The starting design is a nanobody of 124 residues, modelled against a nucleotidyltransferase domain-containing protein from Chloroflexota.

Target sequence: MSAAQKQGVSADTLNKIVEKLVALASPSKIILFGSNARGEATPRSDLDILVIERELTTQHAEALRLGRALRHFMLPIDLVVVSETQFNRYRQVPGTVYYNSQKEGRVLYAQ

Starting nanobody: QVQLQESGGGLVQPGGSLRLSCAASGRTFSRGVMGWFRQAPGKGREFVASINWDGSETDYTDSVKGRFTISRDNAKNTMYLQMNNLKPEDTATYYCARSNMGLLNRKESVYNHWGQGTQVTVSS

Backbone model:
Amino acid sequence: MSAAQKQGVSADTLNKIVEKLVALASPSKIILFGSNARGEATPRSDLDILVIERELTTQHAEALRLGRALRHFMLPIDLVVVSETQFNRYRQVPGTVYYNSQKEGRVLYAQ
Amino acid sequence: QVQLQESGGGLVQPGGSLRLSCAASGRTFSRGVMGWFRQAPGKGREFVASINWDGSETDYTDSVKGRFTISRDNAKNTMYLQMNNLKPEDTATYYCARSNMGLLNRKESVYNHWGQGTQVTVSS
């Protein structure tokens, strides 16, 4: 049982969010990170989600596109969108979101 | 692609035990939910057990709780189903399956990779 499930975000809701992201971005992996992944989330906590795409040309524009598509869930979703190359390059570098998400994140989807 | 192959099925007497194995090819084995389903002749395929990617969460259909144990060894890319106290109603073809989703789920439709099946027959 994830902390997000325990604090109000159900597994069903997370699965629906993941299904929407998969349909829009065809990601290679989606990772829940931050306080929800650590079991420390409150109802006011952001739902921190890392979306890893095989290829990505404009990180900011992609994050906005996906964020707009998730608005109807009415949740404070914080998306970080990166390429596989960037994730793989920095996943072993302490202090990065990539390292922390690999270390303490919960994988919600993986091709 | 992920390829799945079951083994360990066979004929066993009631009360006996079997261990099923599901070998997966590729590195993606360690990243998805794995499950066991079974199908008796003339019936639909039903959920048996599931396990998340690191083995920290498991789920079982009620009729096998306490008798079956799902496990995985990600170093060997293999999932197991230990079946104890087997009963005639456990007779079925057992299929391993994998989903790209990270949360446990009993729905057959969420699993998108399937093995060929291994026969388990429980008969005196």

The nanobody sits on the target mainly through CDR3, which spans a helix and a strand. On the helix, binder M101 rests against N15 and V18, while binder L103 touches A11, L14 and N15 and reaches L108 on the strand. Binder N100 lies against the target's Y109 and A110, and the backbones of binder N100 and G102 hydrogen-bond to those of target A110 and L108, respectively. In CDR2, binder E57 forms a salt bridge with target R106.

Every structure and outcome here is computed, and nothing has been measured. Each step edits the best design so far, called the parent. Edits are always to the nanobody, and numbering runs sequentially along each chain, without an antibody numbering scheme.

## Step 1: G102L

What happens when G102L adds a side chain in CDR3?

Prediction: The modelled interface improves greatly. Glycine offers only a backbone hydrogen bond to target L108. Leucine keeps it and also packs against the target's V107, L108 and Y109, probably covering hydrophobic strand surface that glycine leaves bare. Elsewhere, binder N100 gains contact with target Q111 and binder V110 with target E19, while binder L103 loses target A11. This design becomes the parent.

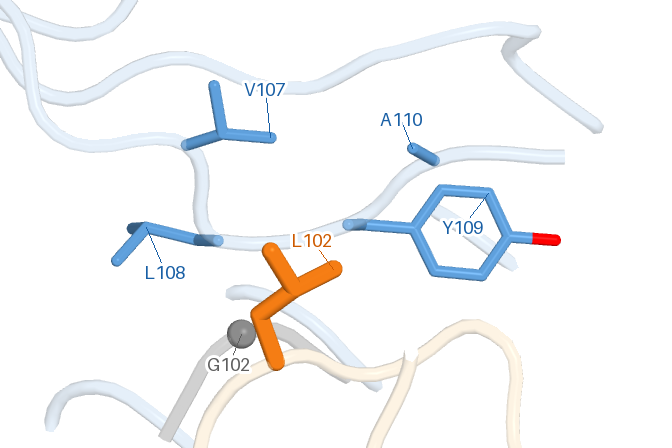
G102L beside target V107, L108, Y109 and A110, with the old side chain in gray, the new one in orange and target residues in blue. Dashes in these pictures mark polar contacts in a single prediction; the text follows the consensus of the predictions, so the two can differ.

## Step 2: R31L

How does the hydrophobic edit R31L fare in CDR1?

Prediction: It ranks far lower. Binder R31 has no steady contact with the target, yet with leucine there the nanobody finds no reliable placement. The contacts do not explain this loss, and the parent stays.

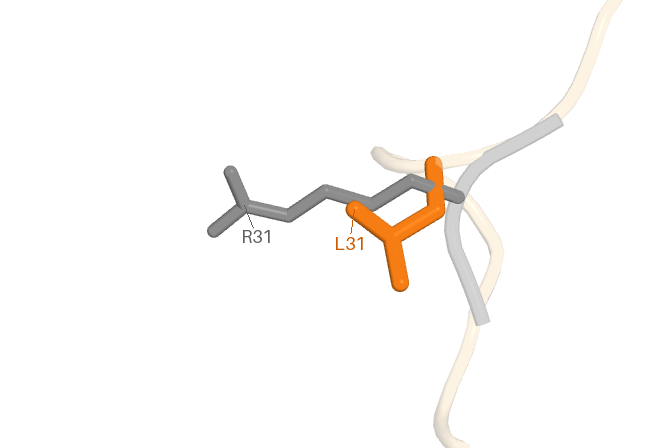
R31L, with no target residue near enough to be drawn.

## Step 3: S30N

What does S30N do one position earlier in CDR1?

Prediction: Predicted binding is essentially unchanged. Neither serine nor asparagine touches the target consistently, so exchanging these small polar residues appears to matter little. The parent keeps serine.

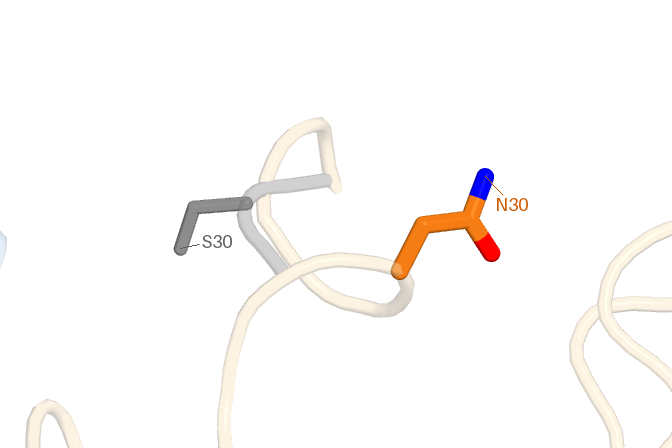
S30N, with the old binder laid onto the new pose and no target residue close enough to show.

## Step 4: N100D/V110I

What follows from N100D/V110I, a pair of edits in CDR3?

Prediction: The pair comes out far behind, with no dependable pose. In the parent, binder N100 lies against target Y109, A110 and Q111 and shares a backbone hydrogen bond with A110, while binder V110 touches target E19. Aspartate adds a charge and isoleucine adds bulk. Either could disturb the fit, and neither is kept.

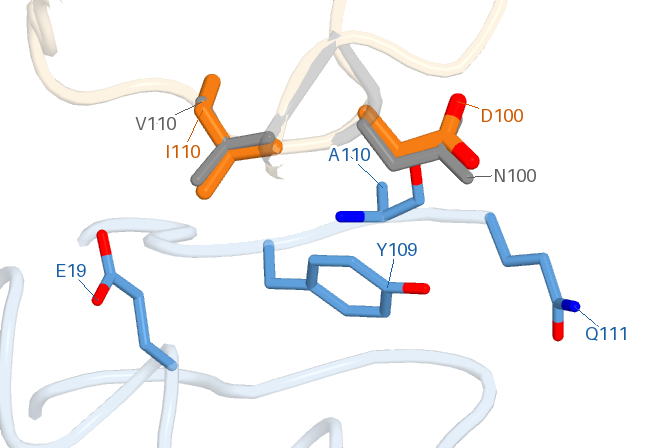
N100D/V110I with target E19, Y109, A110 and Q111.

## Step 5: L103I

Does it matter if L103I swaps leucine for its isomer?

Prediction: Predicted binding is sharply reduced. Isoleucine touches the same target residues as leucine, L14, N15 and L108, so the contacts alone give no reason. Its branch lies closer to the backbone and may fit less well between helix and strand. Leucine stays.

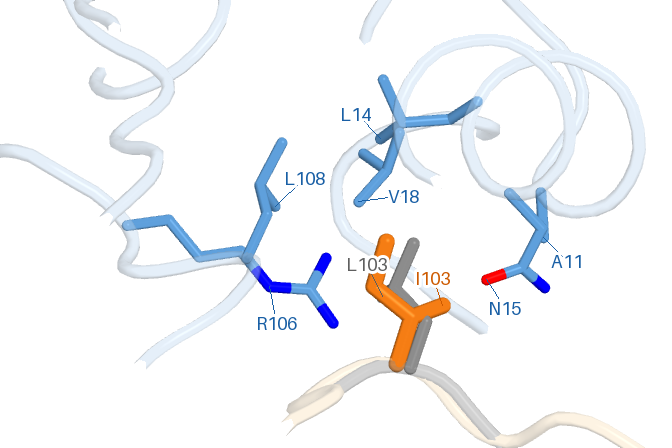
L103I among target A11, L14, N15, V18, R106 and L108.

## Step 6: S30T/L102I

How does the design respond to S30T/L102I?

Prediction: The modelled interface deteriorates badly, leaving the pose uncertain. Binder S30 has no steady contact to lose, whereas binder L102 covers target V107, L108 and Y109. That makes the altered branching at 102 the likelier cause, though the edits are not tested apart. Both are dropped.

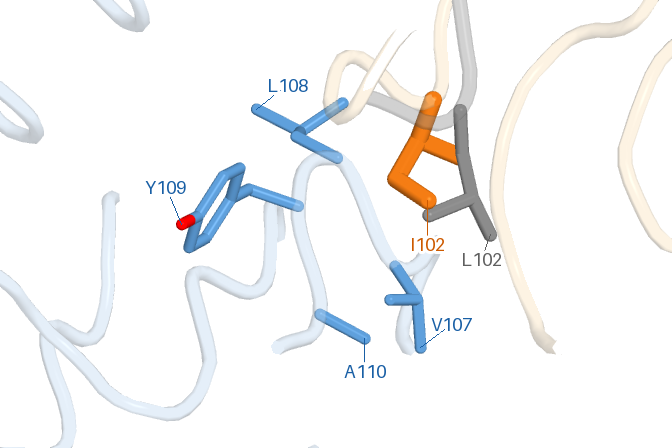
L102I next to target V107, L108, Y109 and A110.

## Step 7: L102F/L103H

What if L102F/L103H puts rings in place of both leucines?

Prediction: This design ranks far below the parent and has no trustworthy pose. In the parent, binder L102 lies along the target strand and binder L103 meets target L14, N15 and L108. Rigid rings may fit these surfaces poorly, and histidine is also more polar, but the blame cannot be divided. The leucines remain.

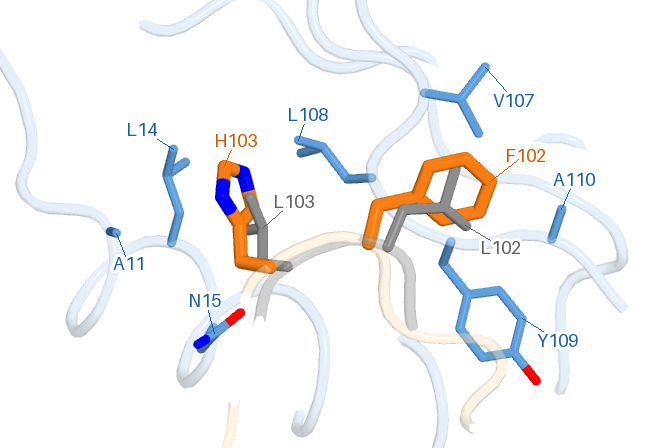
L102F/L103H with target A11, L14, N15, V107, L108, Y109 and A110.

## Step 8: L103N/K107E

Where does L103N/K107E, a polar swap with a charge reversal, leave the design?

Prediction: It falls far behind in the prediction, without a settled pose. Binder K107 packs against target E19 and forms a salt bridge with it, so glutamate would replace attraction with repulsion. Asparagine at binder 103 would offer an amide to the target's hydrophobic L14 and L108. Either could account for the result, and the parent stands.

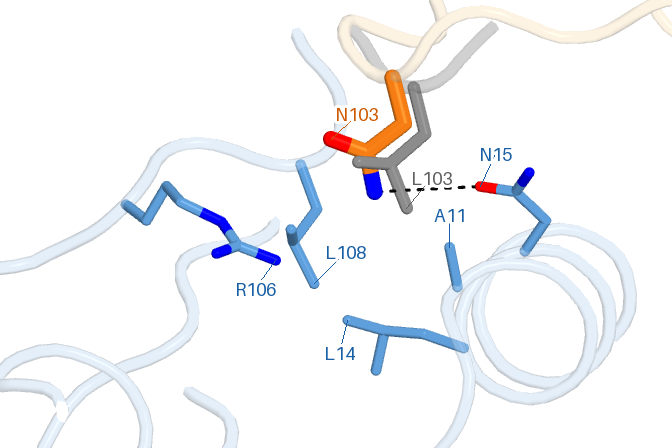
L103N near target A11, L14, N15, R106 and L108.

## Step 9: V110I

What does V110I do by itself?

Prediction: Predicted binding drops steeply. Binder V110 rests against target E19, and with isoleucine no reliable pose emerges. There may be little room for an extra carbon here. This edit alone is enough to produce a loss like that in step 4, so the effect of N100D remains unknown. Valine is retained.

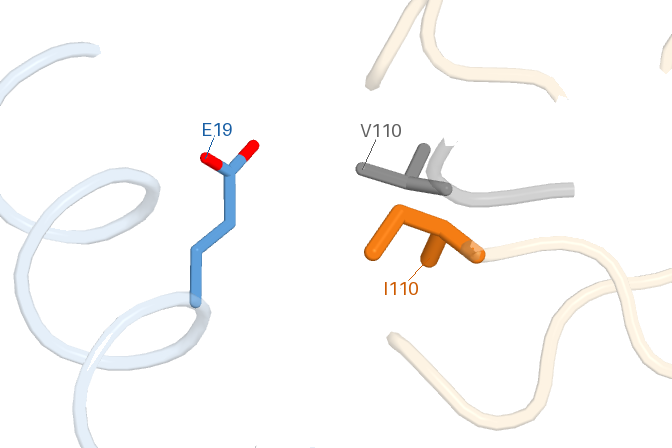
V110I beside target E19.

## Step 10: L103K

How does a positive charge from L103K affect the interface?

Prediction: The design ranks much lower. Leucine's packing against target L14, N15 and L108 gives way to an uncertain placement. Lysine probably brings charge to a spot suited to hydrocarbon. Taken with L103I, this suggests that the site selects for shape as well as hydrophobicity, and the parent is unchanged.

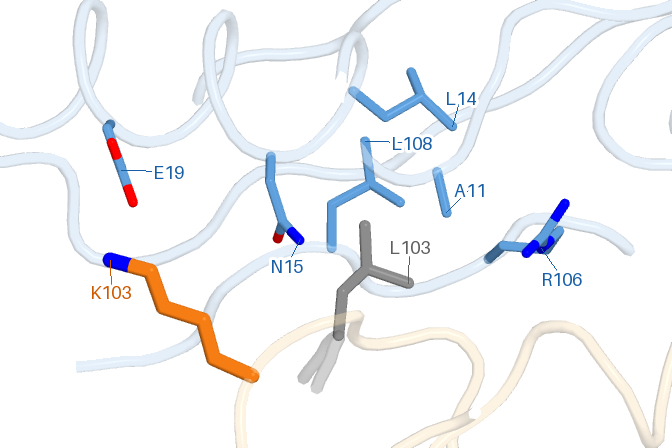
L103K with target A11, L14, N15, E19, R106 and L108.

## Step 11: N100R/N105T

What comes of replacing two CDR3 asparagines through N100R/N105T?

Prediction: The modelled interface deteriorates severely, and no pose is convincing. Binder N100 sits against target Y109, A110 and Q111, where arginine may be too long. Binder N105 hydrogen-bonds to target E19, which the shorter threonine may not reach. The two effects cannot be separated, and both edits are discarded.

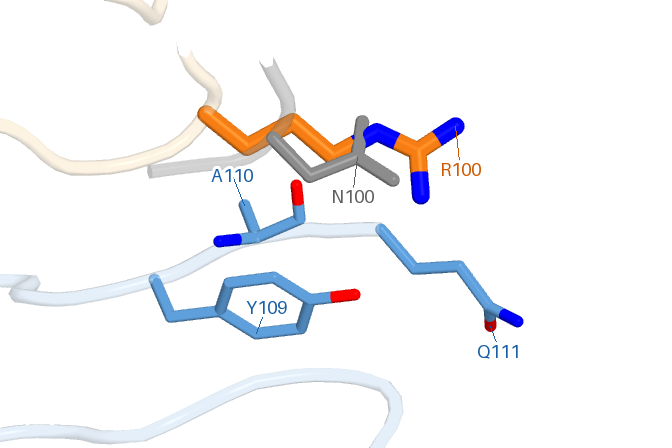
N100R beside target Y109, A110 and Q111.

## Step 12: M101F

What happens when M101F places an aromatic ring against the target helix?

Prediction: Predicted binding is improved. Methionine touches target N15 and V18. Phenylalanine gives up N15, keeps V18, and adds E19 and V22 on the helix and Y109 on the strand. The broad ring seems to fill the largely hydrophobic space between helix and strand more fully. This design is the new parent.

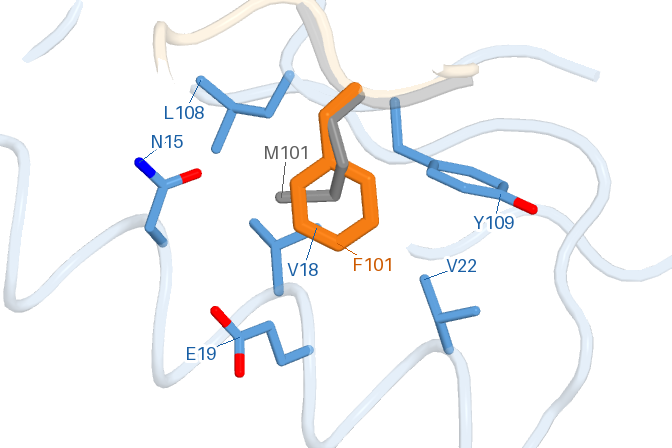
M101F among target N15, V18, E19, V22, L108 and Y109.

## Step 13: F101R/L102A

How does F101R/L102A compare with the parent?

Prediction: It comes out far behind, and its placement is unreliable. Arginine puts a charge where binder F101 meets target V18, E19, V22 and Y109. Alanine removes most of the side chain with which binder L102 covers the target strand. Lost hydrophobic packing is a plausible cause at either position, and the parent is kept.

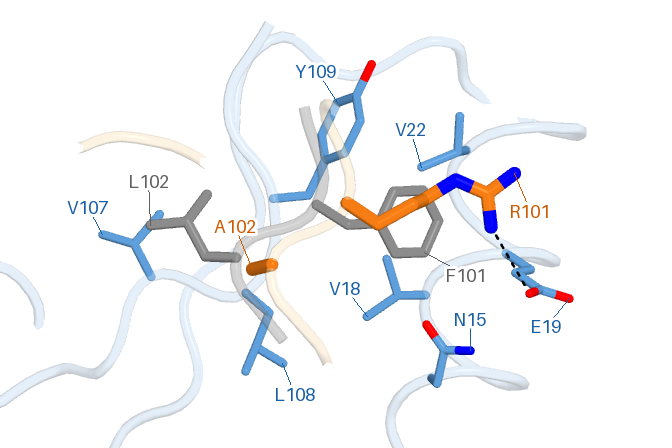
F101R/L102A with target N15, V18, E19, V22, V107, L108 and Y109.

## Step 14: F29N/V33I

What is the effect of F29N/V33I in CDR1?

Prediction: The pair ranks higher than the parent. Binder F29 has no steady target contact, but asparagine there hydrogen-bonds to the backbone of target A110. Position 33 makes no lasting contact as either valine or isoleucine. The new bond is a reasonable explanation, although an indirect effect of I33 cannot be excluded. Both edits go forward in the new parent.

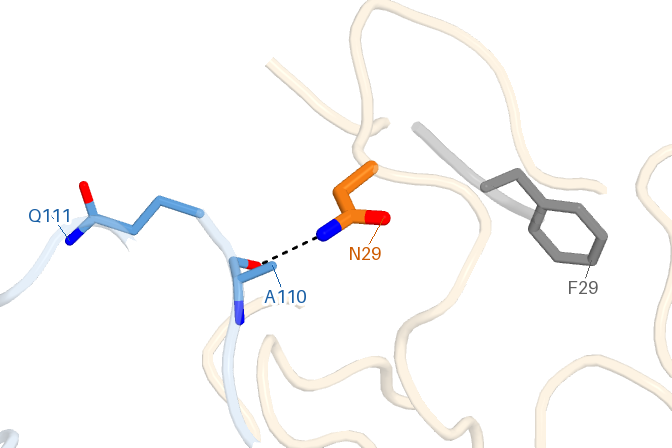
F29N near target A110 and Q111, with the old binder laid onto the new pose.

## Step 15: F101L

What if F101L trades the ring for an aliphatic side chain?

Prediction: Predicted binding is greatly reduced, and no firm pose remains. Binder F101 spans target V18, E19, V22 and Y109. Leucine is hydrophobic too, but it is smaller and lacks a flat face, so it probably cannot cover the same surface. Phenylalanine stays.

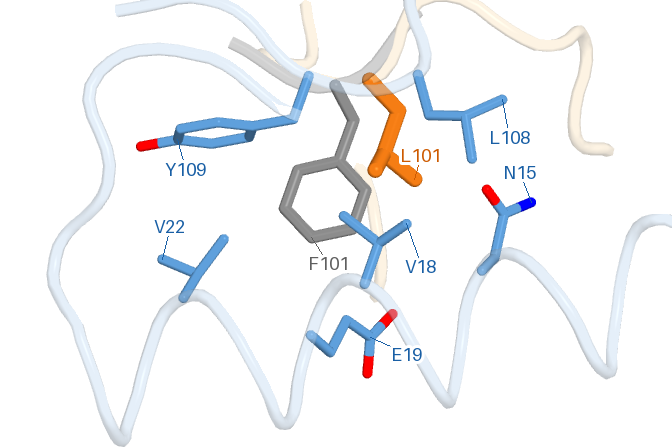
F101L with target N15, V18, E19, V22, L108 and Y109.

## Step 16: E108A

Does removing a CDR3 charge with E108A make a difference?

Prediction: The design ranks about level with the parent. Binder position 108 has no steady target contact as glutamate or alanine. Binder S30 picks up a hydrogen bond to the backbone of target A110, but with no clear predicted benefit. The edit is not carried forward.

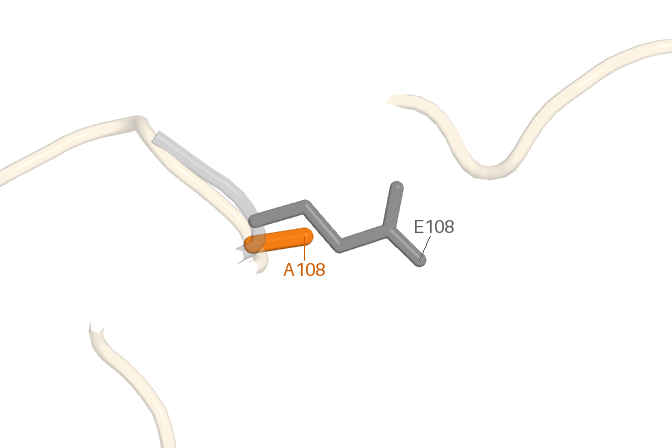
E108A, with no target residue within drawing range.

## Step 17: F101I/L104N

What do the CDR3 edits F101I/L104N do together?

Prediction: The modelled interface deteriorates markedly. Isoleucine at binder 101 still touches target V18 and Y109 but loses E19 and V22. Binder 104 keeps its hydrogen bond to target N15, made through a backbone that both leucine and asparagine supply. The reduced coverage at 101 agrees with step 15, though L104N may also contribute. Neither edit is adopted.

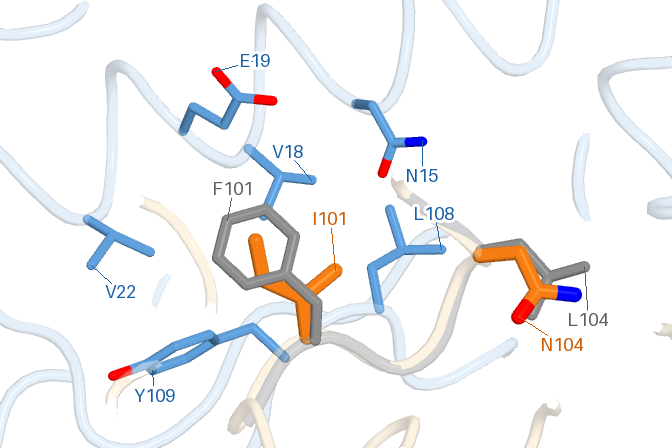
F101I/L104N among target N15, V18, E19, V22, L108 and Y109.

## Step 18: N100Q

How does N100Q, the same amide on a longer side chain, perform?

Prediction: It ranks far lower, with no credible pose. Binder N100 fits against target Y109, A110 and Q111 while its backbone bonds to A110. Since the amide is preserved, the loss suggests that length and geometry matter at this end of the strand. The parent keeps asparagine.

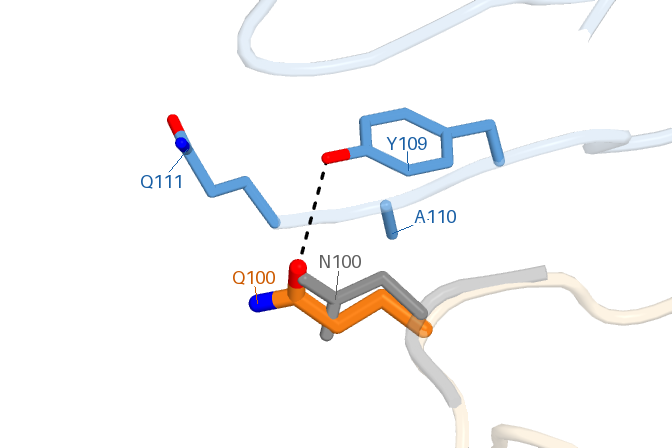
N100Q next to target Y109, A110 and Q111.

## Step 19: N29Y/N105L

What results from N29Y/N105L, which edits both CDR1 and CDR3?

Prediction: The pair comes out well behind, a large loss that leaves the pose unresolved. Binder N29 hydrogen-bonds to the backbone of target A110, a geometry the bulkier tyrosine may not reproduce. Binder N105 touches target N15 and hydrogen-bonds to target E19, a bond that leucine's side chain cannot make. Either edit may be responsible, and the parent stays.

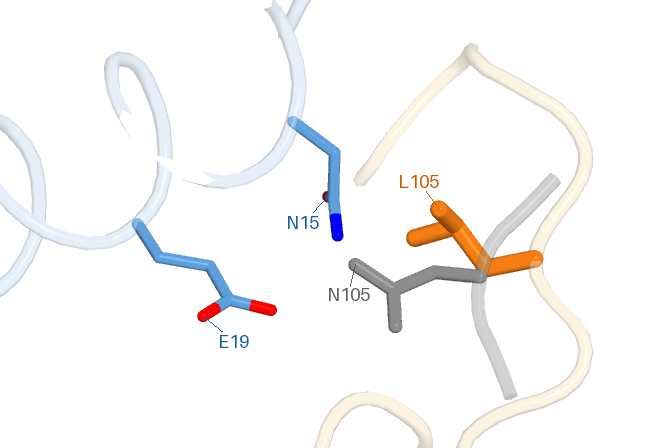
N105L beside target N15 and E19.

## The resulting design

The best design overall comes from step 14. It carries F29N/V33I/M101F/G102L and ranks far higher than the start, with a confidently predicted interface.

Final nanobody: QVQLQESGGGLVQPGGSLRLSCAASGRTNSRGIMGWFRQAPGKGREFVASINWDGSETDYTDSVKGRFTISRDNAKNTMYLQMNNLKPEDTATYYCARSNFLLLNRKESVYNHWGQGTQVTVSS

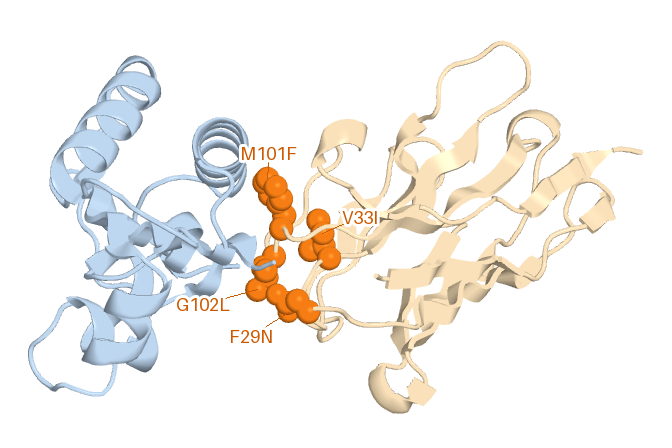
The whole final complex, with the target in pale blue, the binder in pale orange and side chains that differ from the start as orange spheres.

## What this target wants

The predictions favor a CDR3 that pairs its backbone with target L108 and A110 and lays well-shaped hydrophobic side chains across the helix and strand. Binder 101 does best with an aromatic ring reaching target V18, E19, V22 and Y109. Leucine is favored at binder 102, over target V107, L108 and Y109, and at binder 103, against target L14 and L108.

Around this core, the predictions favor the compact asparagine at binder 100 and valine at binder 110. The best model also surrounds target E19 with a hydrogen bond from binder N105 and a salt bridge from binder K107, and links target N15 to the backbone of binder L104. Binder N29 bonds to the backbone of target A110. Positions 29, 104, 105 and 107 are only edited in pairs, so their individual worth is less certain.

The predictions argue against charge or altered branching at binder 103, a smaller aliphatic residue in place of the ring at 101, and even one extra carbon at 100 or 110. Positions without target contacts need care too: S30N and E108A leave predicted binding about the same, but R31L reduces it sharply.